# Substitutions in a nanobody against a phage head-tail adapter

The target is a phage head-tail adapter protein from Staphylococcus.

Target sequence: MAYHFNNKIKIVERVSSGPMPDSYKEKLIAKPWSDIKTIRGNEFIGSGLTASEIPVRFIIRYREGITASQRIKWKDLDFYIESVQNDNGLNRTLTIYAKAYK

Starting nanobody, numbered sequentially along the chain: EVQLVESGGGLVQPGGSLTLSCAASGFTSDIALMAWYRQAPGKKRELVAGVLLGVFTNYMDSVKGRFTISRDNAKNSVYLQMNSLRAEDTAVYYCAASVWGNLNKLYWGQGTLVTVSS

Computed backbone of the complex, before any changes:
């Protein structure tokens, strides 16, 4: 299948930034180009899902250092990462399984 | 008191165009989905087009290439540009919306009639 890496995304990690509770900053990990896929529209309406349960996949070219502890920003949306797959173990693409959150 | 108000329906000739508008008000939670449904007499209400999370669009097969959905997040509004209209597009068109916490709970407008006839 051909991918279309035509969406700029940010991959970030929350790190502690001081002594105060909830004192975090975002460390930029990468700004790759991504293909972005989700379920078909007719599959989410009537499903019982919340918006935070809709699966989204970000496909990027292979790079090291991408982990499930990181988060994705795209447009005005934030996503947590559930898993990162090295597709077929070939070091060519990563599929990042994610879900939007508020 | 959630409210969805549609406008833009009317009578149009085959091959013509219409733009439907829907403005949402009274929502206390963020809107996750805005969509257009239609229902012709004697038929089930069907999804025509939707915008999920403001970014993912979806269209029923028979309207792809002819209809374009768009959302204005600042106005909590959704639009449906309908081009190359056919007699089969005649229906009452309903705006629908749901919030992040429950995509199953659709809030509905009252509908706007689109008639495509010579």
């Amino acid at each position: 299948m051909a991918y279309h890496f035509n969406n700029k995304i940010k991959i970030v990690e929350r790190v502690s930034s001081g002594p105060m509770p909830d004192s975090y900053k975002e460390k930029l990990i990468a700004k790759p180009w991504s293909d972005i896929k989700t379920i078909r529209g007719n599959e989410f309406i009537g499903s019982g899902l919340t918006a935070s349960e809709i699966p989204v996949r970000f496909i990027i070219r292979y790079r090291e250092g991408i982990t499930a502890s990181q988060r994705i920003k795209w447009k005005d949306l934030d996503f947590y990462i559930e898993s990162v797959q090295n597709d077929n173990g070939l070091n060519r693409t990563l599929t990042i399984y994610a879900k939007a959150y508020k | 008191e959630v409210q969805l108000v549609e406008s833009g329906g009317g009578l149009v000739q085959p091959g013509g165009s219409l733009t439907l508008s829907c403005a949402a008000s009274g929502f206390t939670s963020d809107i996750a989905l805005m969509a257009w449904y239609r229902q012709a007499p004697g038929k089930k209400r069907e999804l025509v087009a939707g915008v999920l999370l403001g970014v993912f669009t979806n269209y029923m097969d028979s309207v792809k290439g002819r209809f374009t959905i768009s959302r204005d997040n600042a106005k909590n509004s959704v639009y449906l540009q309908m081009n190359s209209l056919r007699a089969e597009d005649t229906a009452v068109y309903y705006c629908a919306a749901s919030v992040w916490g429950n995509l199953n709970k659709l809030y509905w407008g009252q509908g706007t009639l689109v008639t495509v006839s010579s």

All structures and outcomes here are computed predictions, untested by experiment.

## D30Y

Binder D30, in CDR1, forms a salt bridge with target K102. The D30Y variant is predicted to lose affinity. Tyrosine still touches the lysine but cannot pair with its charge, which probably explains the loss. The starting nanobody remains the current lead.

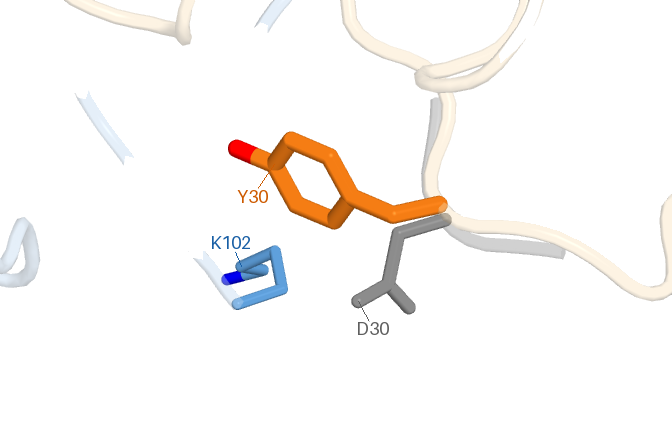
D30Y beside target K102, with the old side chain gray, the new one orange and the target's residues blue. Only one of the repeated predictions is pictured each time, with dashes for its possible hydrogen bonds; the text follows the consensus of the predictions, so the two can differ.

## V55M and N58S

Consider V55M and N58S in CDR2, where V55 rests against target W74, K75 and L77, and N58 against target G41. Relative to the current lead, predicted affinity is lowered. Methionine keeps the valine's partners, while serine only grazes target R40 and G41. Its shorter reach may matter, but either substitution could be responsible.

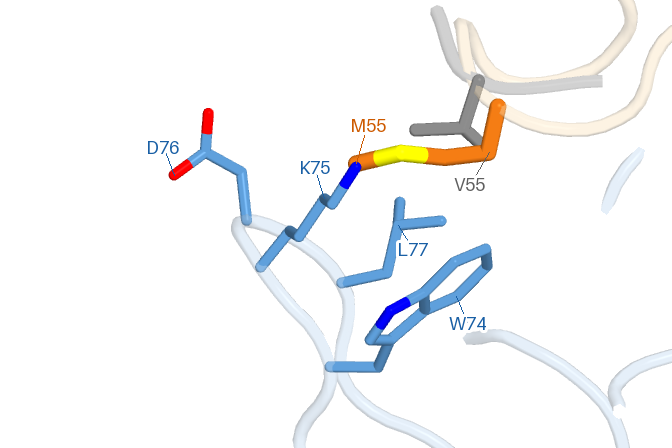
V55M beside target W74, K75, D76 and L77.

## L33Y

Binder L33, in CDR1, contacts target F44 and I45. Versus the current lead, the L33Y variant is predicted to be the stronger binder. Tyrosine keeps only F44, while binder L47 and L106 gain contacts with target N42 and I45, respectively. An aromatic partner may suit the phenylalanine and help neighboring residues settle. L33Y is carried forward.

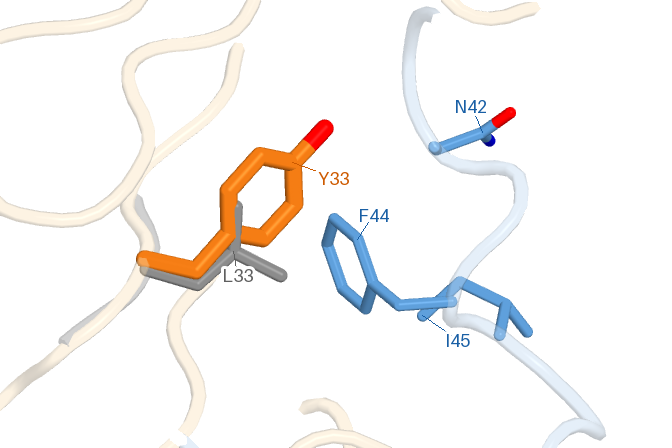
L33Y beside target N42, F44 and I45.

## W100Q

Binder W100, in CDR3, lies against target A51, A100, Y101 and K102 and shares a backbone hydrogen bond with A51. The W100Q variant loses much of its predicted affinity. It cannot be placed reliably on the target, suggesting that the broad indole ring is an anchor glutamine cannot replace.

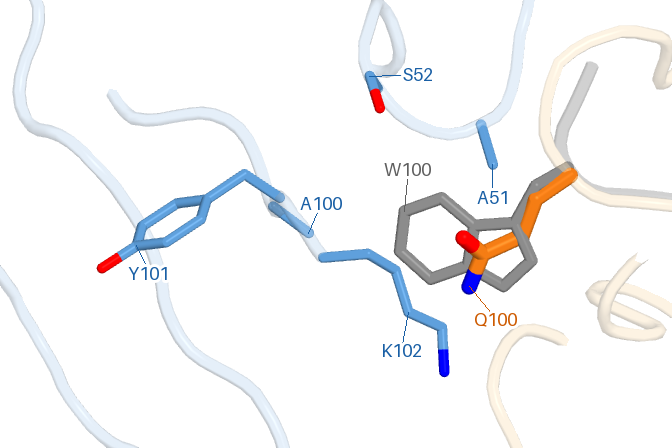
W100Q, overlaid on the earlier pose, near target A51, A100, Y101 and K102.

## A32V and Y33L

Consider A32V with the reversion Y33L. Binder A32 grazes target A51, and Y33 contacts target F44. Relative to the current lead, predicted affinity is sharply lowered. Leucine regains target I45 and valine brushes target I54, but binder W100 and N104 each lose a hydrogen bond. Removing the tyrosine probably contributes, and valine may also disturb the fit.

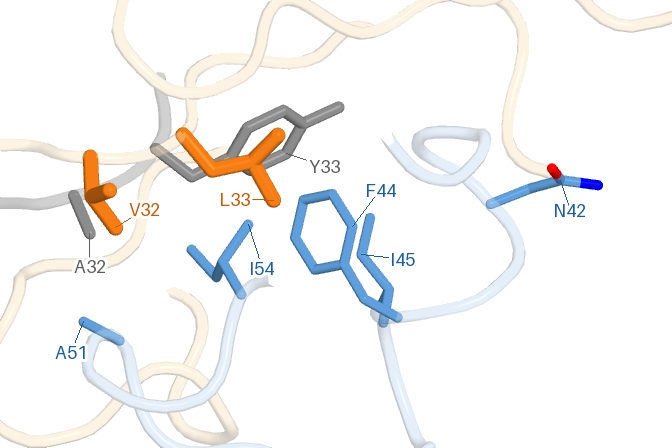
A32V and Y33L near target F44, I45, A51 and I54.

## N104F and L106P

In CDR3, N104 hydrogen-bonds to the backbone of target G46 and S47, and L106 touches target I45. Versus the current lead, the N104F/L106P variant is predicted to be much the weaker binder. Phenylalanine lies along target G46 to G48 without those bonds, and proline keeps the I45 contact. Lost polar pairing, a constrained backbone or both could be the cause.

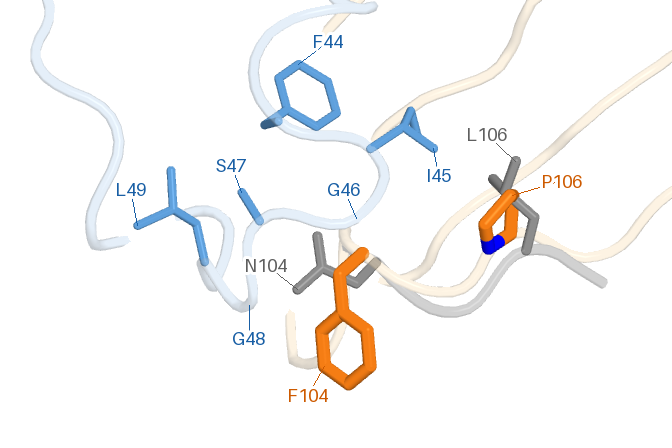
N104F and L106P beside target F44 through L49.

## V55L

Binder V55 sits against target W74, K75 and L77. The V55L variant suffers a large loss of predicted affinity. Leucine touches the same three residues, so the contacts leave this result unexplained.

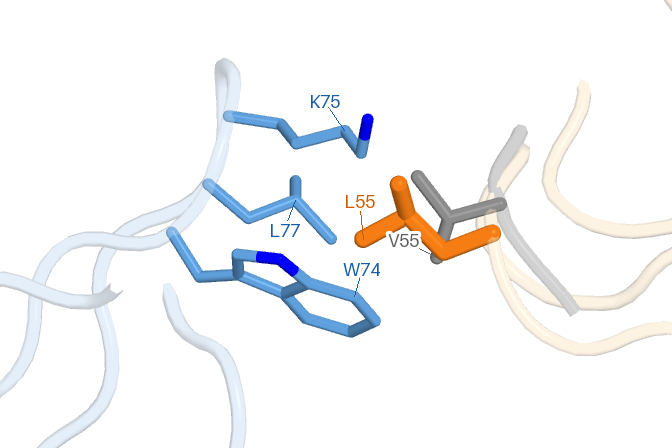
V55L beside target W74, K75 and L77.

## N104L

Consider N104L, which replaces the binder amide bonded to the backbone of target G46 and S47. Relative to the current lead, computed affinity is greatly lowered. Leucine instead touches target G48 and T50. Like phenylalanine, it has no hydrogen-bonding side chain, which this glycine-rich target loop appears to need.

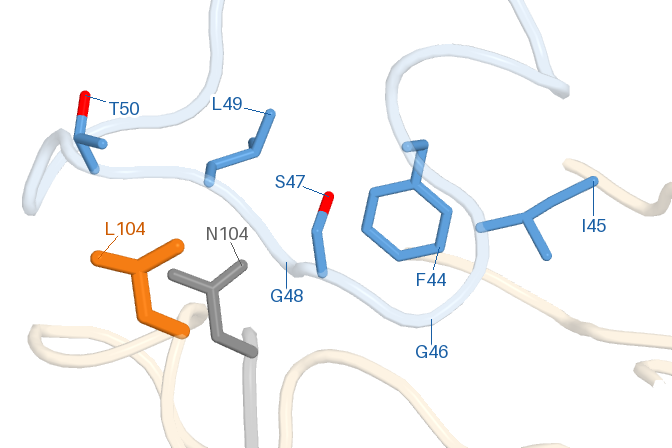
N104L beside target F44 through T50.

## W100L and L103V

Binder W100 spans target A51 and A100 to K102, while binder L103 contacts target F44, T50, A51 and I54. Versus the current lead, the W100L/L103V variant is expected to bind far more weakly. No dependable complex emerges. Losing the indole is a plausible cause, given W100Q, although V103 may contribute.

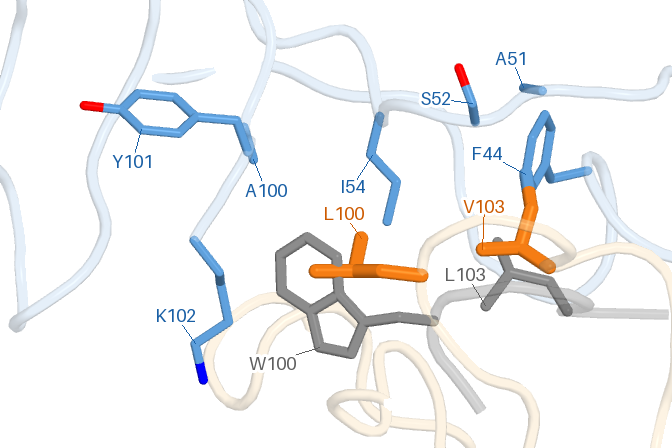
W100L and L103V near target F44, A51, I54 and Y101.

## W100Y

This design puts a smaller aromatic ring where binder W100 meets target A51, A100, Y101 and K102. The W100Y variant loses a great deal of predicted affinity. Tyrosine preserves the backbone bond and the contacts with target A51 and K102, but misses A100 and Y101. The ring's reach apparently matters.

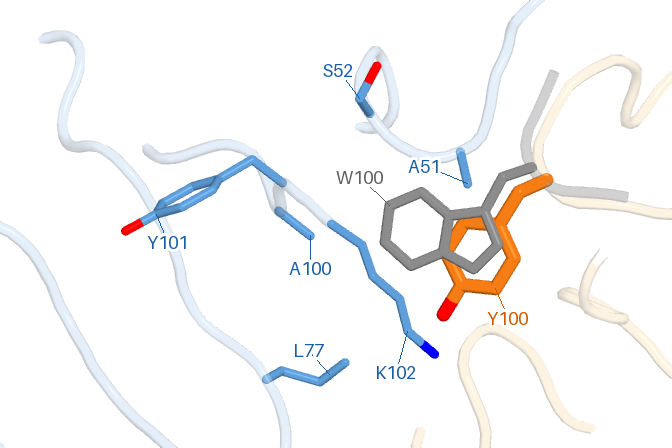
W100Y near target A51, A100, Y101 and K102.

## Y33L and L103M

Consider Y33L and L103M. Both old residues touch target F44, and L103 also meets target T50, A51 and I54. Relative to the current lead, modelled affinity is lowered. Leucine recovers target I45, and methionine trades target I54 for L49. Undoing L33Y could account for the loss, leaving methionine's effect uncertain.

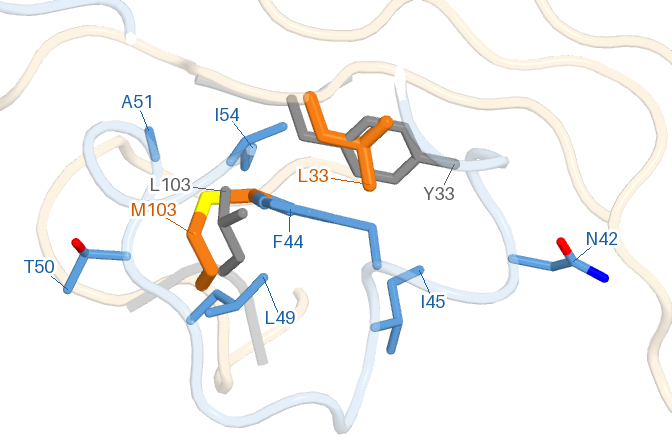
Y33L and L103M near target F44, I45, L49 and I54.

## V55W and L103S

Binder V55 contacts target W74, K75 and L77, and binder L103 contacts target F44, T50, A51 and I54. Versus the current lead, the V55W/L103S variant is predicted to be the stronger binder.

Tryptophan keeps the valine's partners and adds a hydrogen bond to target D76. Serine hydrogen-bonds to target S47 and the backbone of F44, G48 and L49, while its own backbone pairs with target G46. A small polar residue plausibly nestles into this loop where leucine cannot. Binder A32 also gains target F44, and Y33 gains target G41 and I45. The two substitutions cannot be credited separately, and both are carried forward.

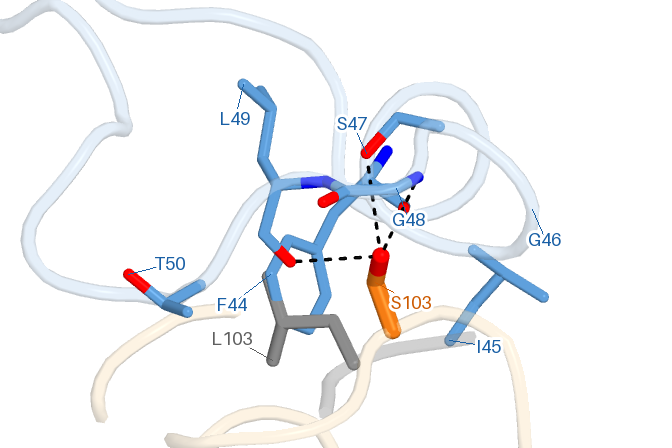
L103S beside target F44 through T50.

## Y33H and W55V

Binder Y33 now covers target G41, F44 and I45, and W55 engages target W74 through L77. The Y33H/W55V variant loses much of its predicted affinity. The nanobody shifts: histidine moves to target L49 and A51, bonding to the latter's backbone, and valine retains only target W74 and L77. The two larger rings may together hold the orientation.

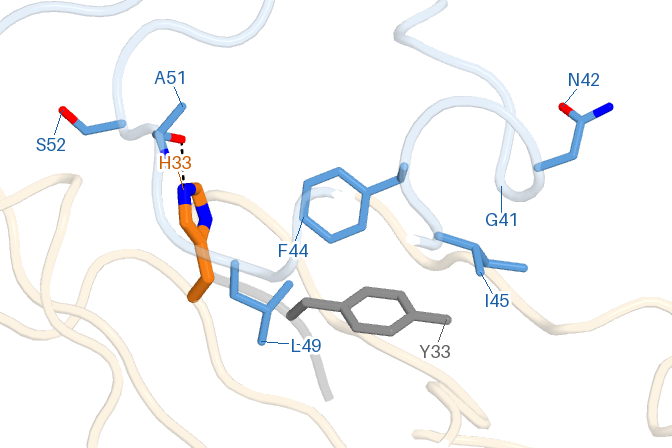
Y33H near target G41, F44, I45, L49 and A51.

## V99L and L106I

Consider V99L and L106I in CDR3, where V99 skims target F44 and L106 rests on target I45. Relative to the current lead, predicted affinity is about unchanged. Both new residues keep those contacts, suggesting that similar aliphatic side chains are tolerated here. Neither is carried forward.

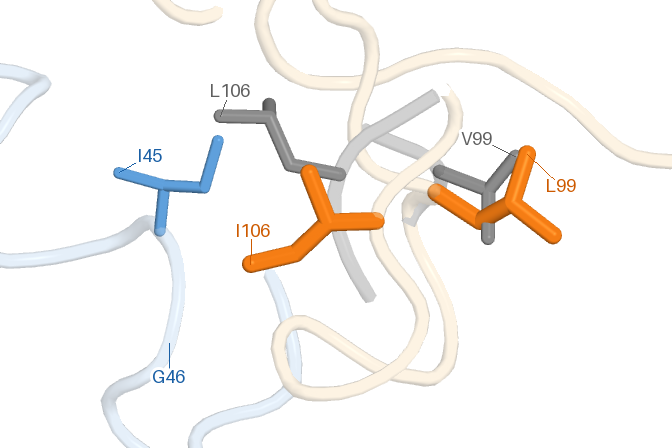
V99L and L106I with target I45 and G46.

## N58L and N104S

Binder N58 and N104 hydrogen-bond to the backbone of target G41 and G48, respectively. Versus the current lead, the N58L/N104S variant is predicted to be a far weaker binder. Its position on the target is uncertain. Leucine lacks a polar group and serine may be too short, but their effects are not separated.

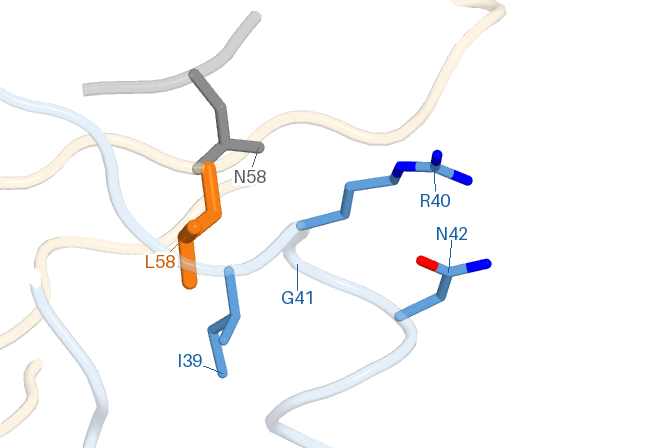
N58L beside target I39, R40, G41 and N42.

## G101L

Binder G101, in CDR3, makes only glancing contact with target T50. The G101L variant loses predicted affinity steeply. No reliable bound arrangement is found. The loop may need glycine's backbone freedom, or may lack room for a side chain.

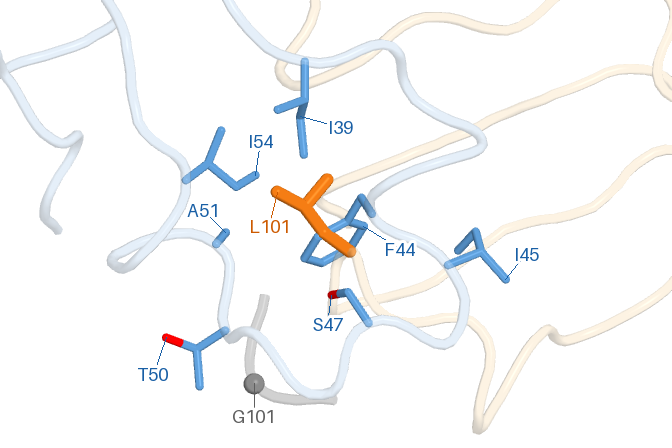
G101L, overlaid on the earlier pose, near target F44, T50, A51 and I54.

## Y33I and W55P

Consider Y33I and W55P, which replace the binder rings facing target G41, F44 and I45 and target W74 through L77. Relative to the current lead, computed affinity is greatly lowered. The nanobody shifts, with isoleucine on target F44 and I54. Proline keeps target W74, K75 and L77 but lacks the D76 bond, and binder N58 loses its bond to target G41. Smaller nonpolar residues seem unable to maintain the fit, though either could dominate.

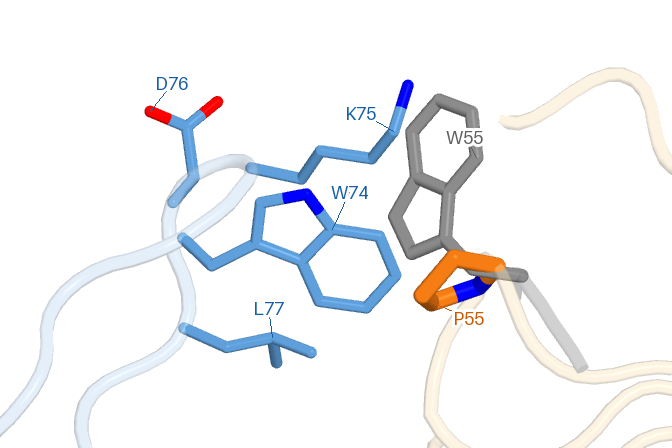
W55P beside target W74, K75, D76 and L77.

## W100F

Binder W100 now touches target A51, S52, A100, Y101 and K102. Versus the current lead, the W100F variant is expected to be much the weaker binder. Phenylalanine contacts only target I54 and K102, the backbone bond to target A51 disappears, and binder D30 loses its salt bridge. As with tyrosine, a single ring appears too small for this site.

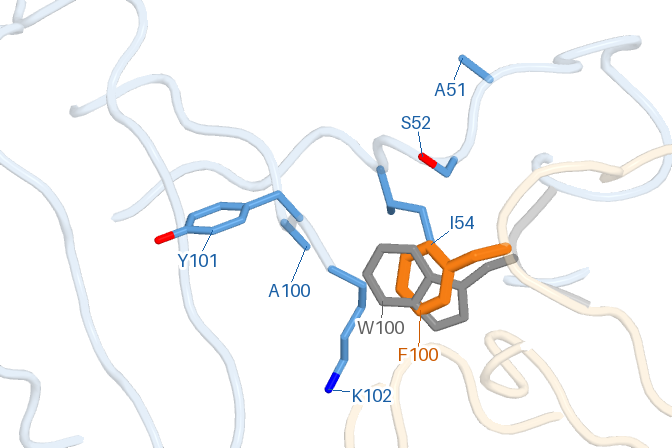
W100F near target A51, I54, A100, Y101 and K102.

## L53F and V99A

Binder L53, in CDR2, lightly touches target A51, I54, L77 and A100, while V99 skims target F44. The L53F/V99A variant shows a large loss of predicted affinity. The modelled complex is too uncertain to explain why. Phenylalanine might crowd the interface, or alanine might leave CDR3 less supported.

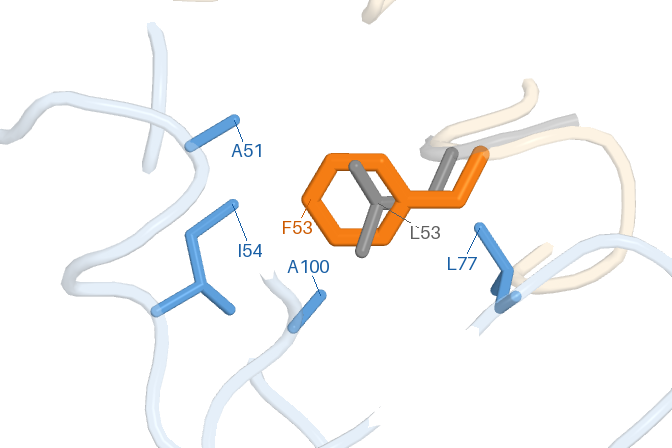
L53F, overlaid on the earlier pose, near target A51, I54, L77 and A100.

## L33Y, V55W and L103S together

The best design carries L33Y, V55W and L103S. It is predicted to bind far better than the starting nanobody, through a confidently modelled interface.

Final sequence: EVQLVESGGGLVQPGGSLTLSCAASGFTSDIAYMAWYRQAPGKKRELVAGVLLGWFTNYMDSVKGRFTISRDNAKNSVYLQMNSLRAEDTAVYYCAASVWGNSNKLYWGQGTLVTVSS

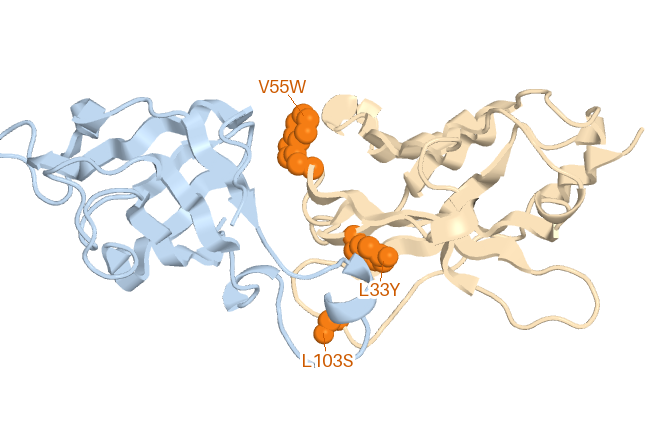
The final complex, with the target pale blue, the binder pale orange and the side chains that differ from the start as orange spheres.

## What this target wants

The predictions favor three aromatic anchors on the binder: tryptophan at 100, spanning target A51, S52 and A100 to K102; tyrosine at 33, against target F44; and tryptophan at 55, along target W74 to L77. Position 100 is the clearest case, since glutamine, tyrosine and phenylalanine each fare far worse. W55 is supported only in combination with S103.

They also favor small polar side chains facing the target's backbone: binder S103 and N104 at target F44 to L49, and probably N58 at target G41. Binder D30 supplies a negative charge for target K102, while positions 99 and 106 tolerate a conservative aliphatic pair.

The predictions argue against shrinking binder W100, putting hydrophobic residues at 104, removing the charge at 30, or placing leucine at 55 or 101. As G101L shows, a position with little contact is not necessarily free to change.